Sixteen edits to a minibinder for a c-type cytochrome

The target is a c-type cytochrome from Anaeromyxobacter; the sequence may be one domain of it.

Target sequence: MKRLALALALLATAAVARADEAPALFSQKCAVCHGKDGKGTPAGQKMGAKDLTALKLSHEDLVKDISNGQGKMPAFKGKLTDAQIESLAKYVKGGLK
Starting binder sequence: MSLEEILEVPKKRKFKNSDEILSFAARFLVDYFDDNNGEMSDSELDERVEVFDKLIDELLKLQ

Here is the predicted structure of the unmutated complex.
């Protein structure tokens, strides 16, 4: 009885942990070029990475750019799921928050 | 694959122009971080940025 209630509480905390995936995924896949703040690292800027905080792209355009690639940015379709790409586009559109 | 091995690959392969070099570096980065753990520490990320920036500098000298 008591151990079952504790197990349910642990499952709830695991669900909350899911909310951190966009920042973690961005740090893993994007930040080497774009920086954690989206302003671009030196390496990224040399490759044409723009300041993501100043972008005026729609959510749909961000999804397209992440999915298909843009210039020297590689395509993530097939590397990341559509849900992951959607989450990243939302994260960038929301100001990396 | 180690970061030293990543840095050696562009030195062995002849590229036609800087766009090819930079596209290779970007694709290599994506494959290098293709890990199912999903999370990288902030300090490890900073080290990767510095190494990658030096790689880009070396590649641009080949143009």

Every structure described here, and every effect on binding, is a computer prediction and not a laboratory measurement.

The first design makes one edit to the starting binder, Asp19Asn, in helix 2. It swaps an acidic side chain for a neutral, polar one of similar size. Does the charge matter here?

Result: The edit is predicted to be tolerated, with no real change, and the starting binder stays the running best. Asp19 packs on target Lys72 and forms a salt bridge with it. Asn19 still packs there and has a hydrogen bond in place of the salt bridge, which probably makes up for the lost charge.

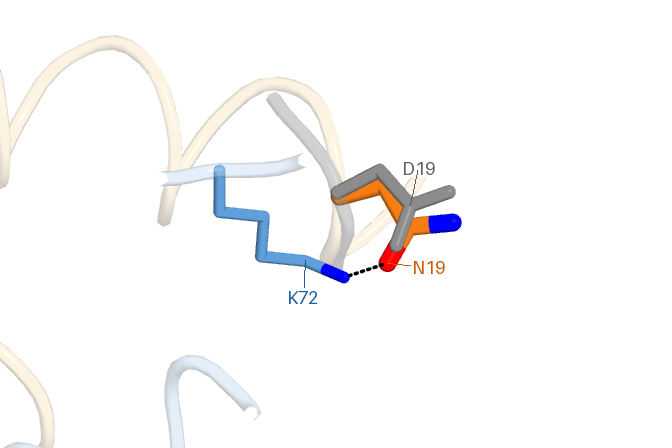
Close-up of Asp19Asn with target Lys72; the old side chain is gray, the new one orange and the target blue. Throughout, dashed lines are the polar contacts of just the one model drawn; some don't hold up in repeat predictions, and the text doesn't count them.

The next design combines Leu29Met in helix 2 with Leu45Phe in helix 3. One nonpolar side chain becomes longer and more flexible, the other aromatic. What happens to binding?

Result: The pair is predicted to improve binding by a large margin, and this design becomes the running best. Leu29 packs on target Val32 alone, while Met29 also reaches Ala43 and Met47. Phe45 keeps Ala31 and Lys36 but gives up Ser27 and Val32. Elsewhere, binder Asp35 gains a hydrogen bond to target Ser27 and packs on Gln28. Met's extra length may help cover the nonpolar patch, but the two edits came together and their shares can't be separated.

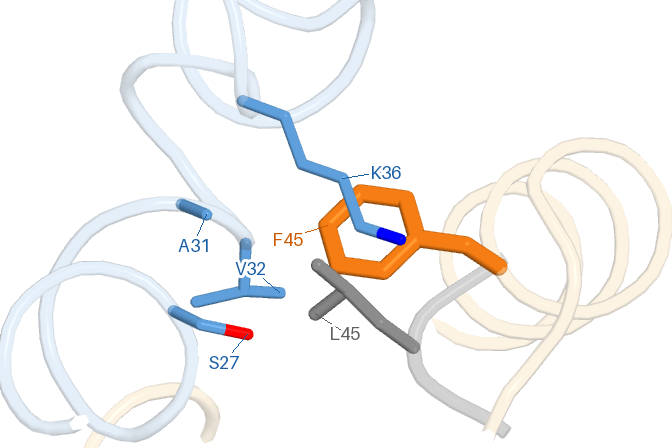
Close-up of Leu45Phe with target Ser27, Ala31, Val32 and Lys36.

Now take Asp19Ser + Leu22Met in helix 2, with Ile56Thr in helix 3. Two of these edits shorten a side chain, and one exchanges nonpolar for nonpolar. Is the set an improvement?

Result: It is less likely to bind, by the model, so the running best stands. Ser19 loses the salt bridge with target Lys72. Met22 keeps Met47 and Lys72 and adds Lys46. Thr56 no longer packs on Ala43, perhaps because it is smaller and more polar than Ile. Which edit does the harm is not resolved.

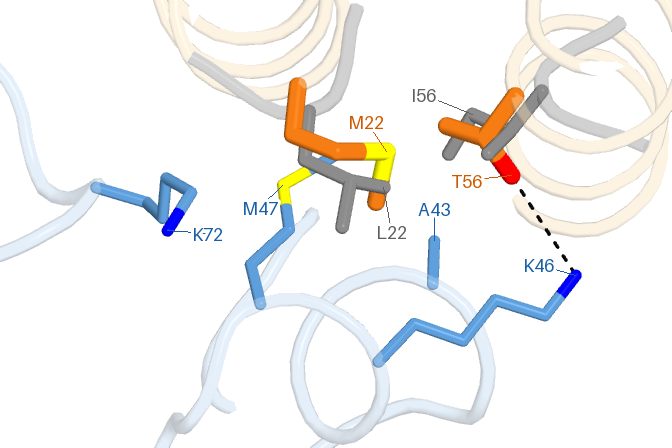
Close-up of Leu22Met and Ile56Thr with target Ala43, Lys46, Met47 and Lys72.

Consider Leu22His + Ala26Val in helix 2, together with Phe45Leu in helix 3, which restores the starting residue at that position. Can the running best absorb all three?

Result: Together they are predicted to be damaging, and the running best is unchanged. The edited positions themselves look sound: His22 still packs on target Met47 and Lys72, Val26 packs on Met47 and Pro74, and Leu45 keeps Ala31 and Lys36. The losses lie elsewhere, as Met29 lets go of Ala43 and Met47, and Phe33 of Val32. Binder Arg27 also sits close to target Lys79, and that pairing of like charges may count against the design.

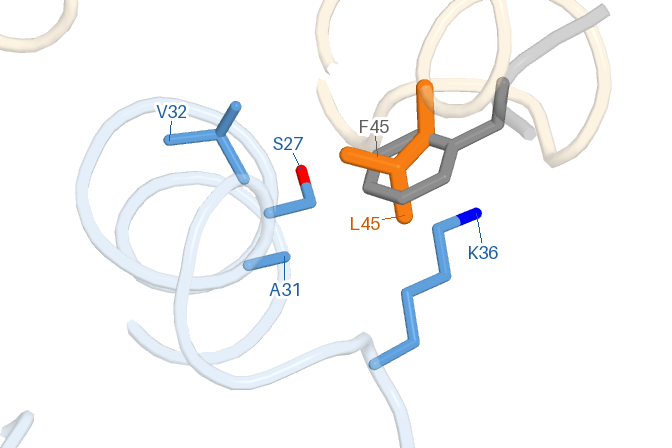
Close-up of Phe45Leu with target Ser27, Ala31, Val32 and Lys36.

A single edit follows: Phe33Ala, in the loop after helix 2. It removes an entire aromatic ring. How much does the ring matter?

Result: The edit is predicted to destabilize the complex severely, and it is not kept. Phe33 packs on target Val32; Ala33, probably too short to fill the same space, has only slight contact with Gln28 and Lys29. Asp35 also loses its contacts with Ser27 and Gln28. A new salt bridge between binder Asp34 and target Lys29 does not make up for this.

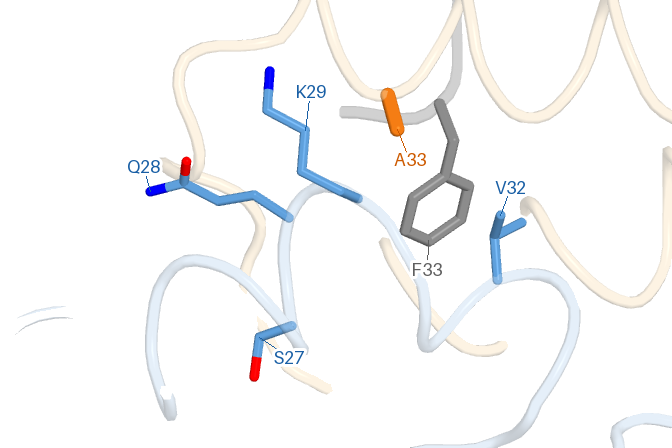
Close-up of Phe33Ala with target Ser27, Gln28, Lys29 and Val32.

What if Phe33Ala is paired with Ala26Pro, in helix 2?

Result: Relative to the running best, the pair is predicted to impair binding, though less severely than Phe33Ala alone, and it is set aside. Packing on Val32 is lost again, as are Asp35's contacts. Pro26, however, packs on target Met47, Lys72 and Pro74, where Ala26 makes only faint contact. The comparison hints that Pro26 offsets part of the harm, plausibly by adding nonpolar surface.

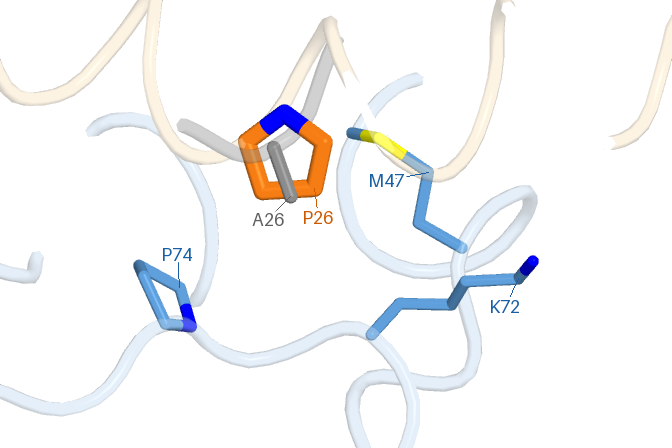
Close-up of Ala26Pro with target Met47, Lys72 and Pro74.

The following design joins Met29Phe in helix 2 to Val49Asn in helix 3. The first trades a flexible side chain for a rigid aromatic one, the second a nonpolar one for a polar one. Do they suit the site?

Result: By the model this design is far less likely to bind, and the running best holds. Phe29 keeps target Val32 but loses Ala43 and Met47. Asn49 keeps Thr41 but loses Val32, a loss that fits its polarity. Arg27 and Asp35 give up their packing and hydrogen bonds as well, and the two edits can't be judged apart.

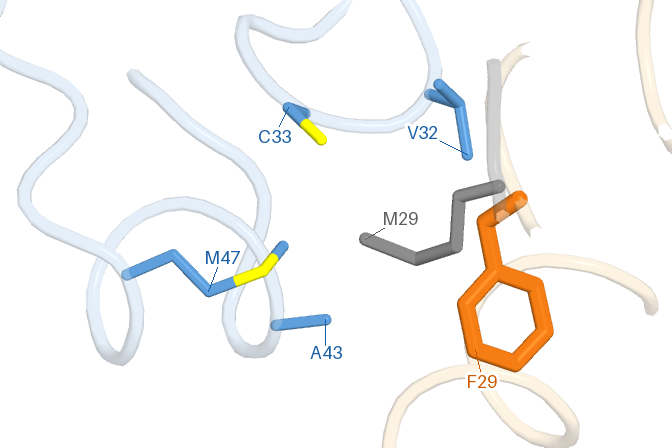
Close-up of Met29Phe with target Val32, Cys33, Ala43 and Met47.

Ala25Val, in helix 2, is a small change that adds a little nonpolar bulk. Is it harmless?

Result: It is predicted to be damaging, and is not carried forward. Before and after, residue 25 has only slight contact with target Met47, so its own contacts don't explain the result. The changes are at other positions: Arg27 leaves Pro74, and Asp35 leaves Ser27 and Gln28.

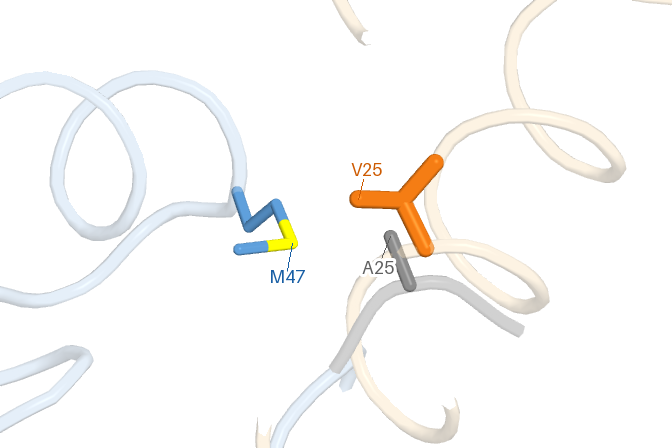
Close-up of Ala25Val with target Met47.

Three neighbors in helix 2 change next: Ala25Met + Ala26Pro + Arg27His. Does this stretch tolerate so much alteration?

Result: The set is predicted to be advantageous, and the design becomes the running best. Pro26 packs on target Met47, Lys72 and Pro74, and His27 stays on Pro74 as Arg27 did. Met25 still makes only slight contact with Met47. The likeliest contributor is Pro26, whose nonpolar ring suits Pro74 and Met47, but no design tests it alone.

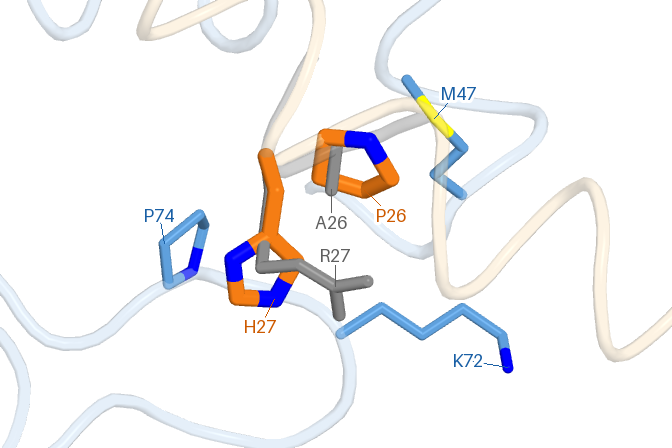
Close-up of Ala26Pro and Arg27His with target Met47, Lys72 and Pro74.

Asp42Glu, at the start of helix 3, keeps the negative charge and lengthens the side chain. Does it matter?

Result: Binding is predicted to stay about the same, so the edit counts as tolerated and the running best remains. Asp42 forms a salt bridge with target Lys36, while Glu42 has no lasting contact with the target. That salt bridge probably contributes little to the prediction.

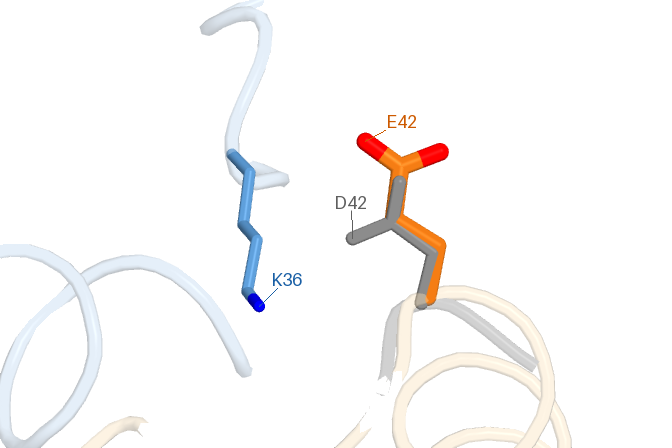
Close-up of Asp42Glu with target Lys36.

Val9Ile lies in helix 1 and adds a single carbon to a nonpolar side chain. Could it have any effect?

Result: It is predicted to stabilize the complex, and this design is the new running best. Neither Val9 nor Ile9 has a lasting contact with the target, and Leu22 and Val30 even lose some packing, on Met47 and Pro74 respectively. The contacts therefore don't explain the gain.

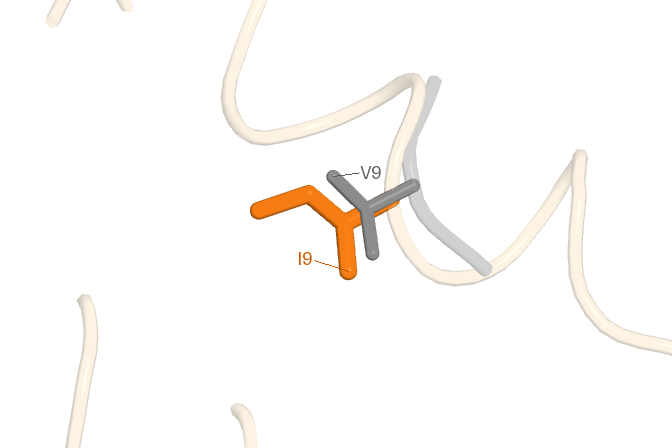
Close-up of Val9Ile, with no target residue close enough to be drawn.

Phe33Tyr + Met40Gln + Phe45Val changes two loop positions and one in helix 3. Can these replacements stand in for the originals?

Result: No; the set is predicted to be strongly damaging, and the running best stays. Tyr33 keeps only slight contact with target Val32 and Gln28. Gln40 loses a faint contact with Lys36. Val45, smaller than Phe and probably unable to cover as much, packs on Ser27 instead of Ala31 and Lys36. The blame can't be divided among the three.

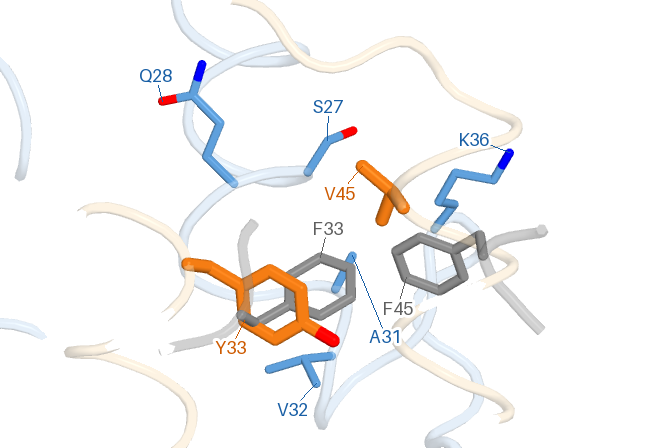
Close-up of Phe45Val and Phe33Tyr with target Ser27, Gln28, Ala31, Val32 and Lys36.

Arg48His, in helix 3, replaces a long basic side chain with a shorter aromatic one. What does the model make of it?

Result: The edit is predicted to impair binding greatly, and is dropped. Residue 48 has no lasting contact with the target in either form. Asp35 loses Ser27 and Gln28 while Asp34 gains a salt bridge with Lys29, but these shifts don't account for so large an effect.

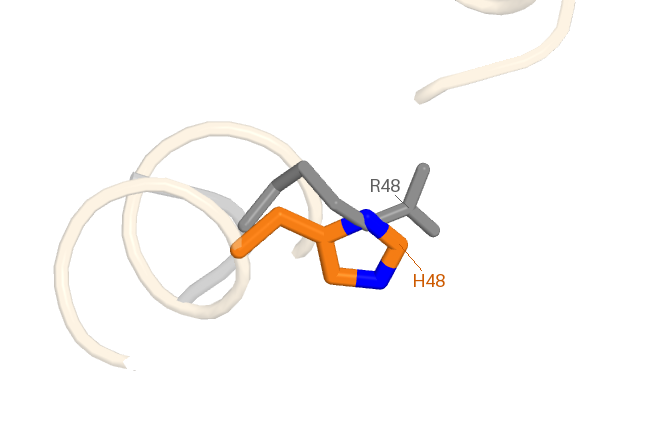
Close-up of Arg48His, with no target residue close enough to be drawn.

Phe45Glu, in helix 3, puts an acid where there was an aromatic ring, on a target with many lysines. Is charge a fair exchange?

Result: It is predicted to destabilize the complex strongly, leaving the running best in place. Glu45 does form a salt bridge with target Lys36, but the packing on Ala31 and Lys36 is gone. A charged side chain is probably a poor partner for nonpolar Ala31.

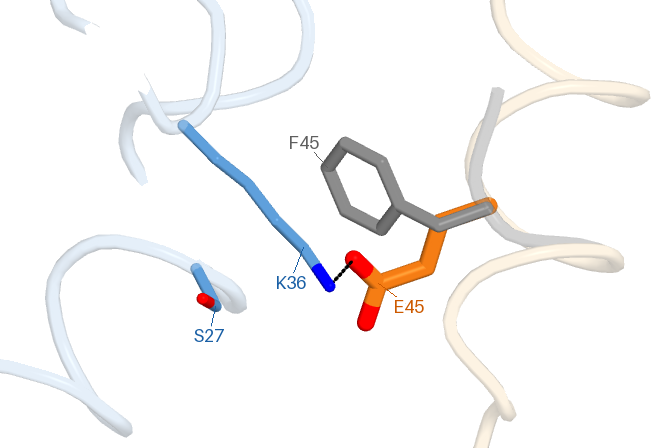
Close-up of Phe45Glu with target Ser27 and Lys36, the old binder laid onto the new pose.

Asn37Ala, in the loop, is combined with Lys61Ala, near the end of helix 3. Do these two trimmed side chains matter?

Result: The design is less likely to bind, by the model, and the running best is kept. Neither position has a lasting contact with the target before or after. Asp35 again loses Ser27 and Gln28 as Asp34 pairs with Lys29, but the contacts give no clear cause.

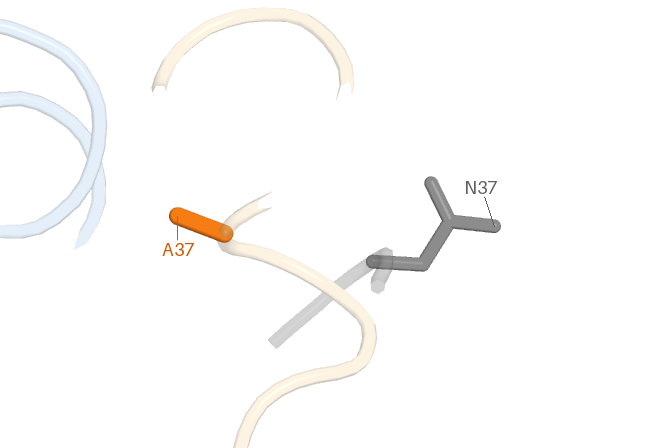
Close-up of Asn37Ala, with no target residue close enough to be drawn and the old binder laid onto the new pose.

Last comes Phe33Val + Phe45Ile + Asp57Glu: two aromatic side chains become branched nonpolar ones, and an acid in helix 3 grows longer. Is nonpolar character enough?

Result: Apparently not, since the set is predicted to be highly damaging. Val33 packs on target Gln28 and Lys29 rather than Val32, and Ile45 on Ser27 rather than Ala31 and Lys36. Glu57 keeps the salt bridge with Lys46 and adds packing. The smaller size of Val and Ile may explain the shifted contacts, though the edits weren't tested singly.

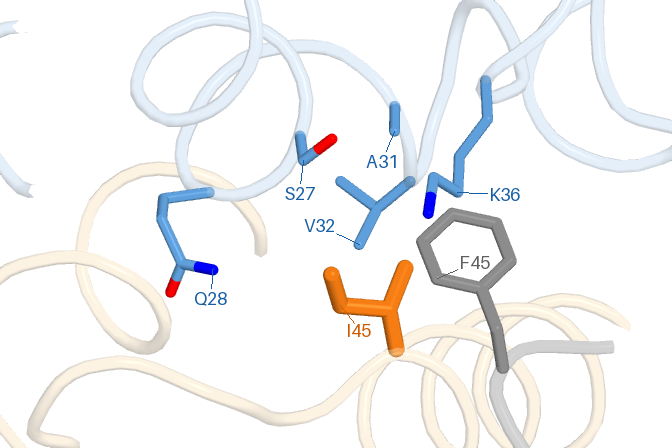
Close-up of Phe45Ile with target Ser27, Gln28, Ala31, Val32 and Lys36.

The overall best is therefore the design completed by Val9Ile. It carries Val9Ile + Ala25Met + Ala26Pro + Arg27His + Leu29Met + Leu45Phe, and is predicted to bind far better than the starting binder.

Final binder sequence: MSLEEILEIPKKRKFKNSDEILSFMPHFMVDYFDDNNGEMSDSEFDERVEVFDKLIDELLKLQ

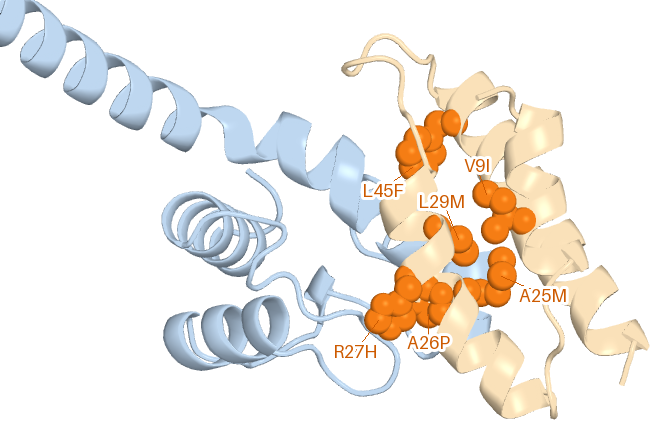
The whole final complex, with the target pale blue, the binder pale orange and the side chains that differ from the start shown as orange spheres.

What does this target want from a binder? The predictions favor a nonpolar core ringed by acids. At the core, Phe33 faces target Val32, and Phe45 covers Ala31 and Lys36. No replacement at either position comes out ahead, and the single edits Phe33Ala and Phe45Glu are both strongly damaging. Met29 suits Val32 and Met47, and Pro26 suits Met47, Lys72 and Pro74, though both arrived with other edits. Val49 and Ile56 appear to need nonpolar side chains too, on similarly shared evidence.

Around the core, Asp19, Asp31, Asp42, Asp53 and Asp57 pair with target lysines. Some of this is flexible: Asp19Asn and Asp42Glu are both tolerated. Asp31 and Asp53 were never varied. Asp35, also never varied, touches Ser27 and Gln28, and no design that loses those contacts is predicted to do better, though the loss may be a symptom and not a cause.

The predictions advise against shrinking the aromatic side chains or putting charge at position 45. They also warn against treating positions away from the target as free: Arg48His is strongly damaging and Val9Ile helpful, for reasons the contacts do not show.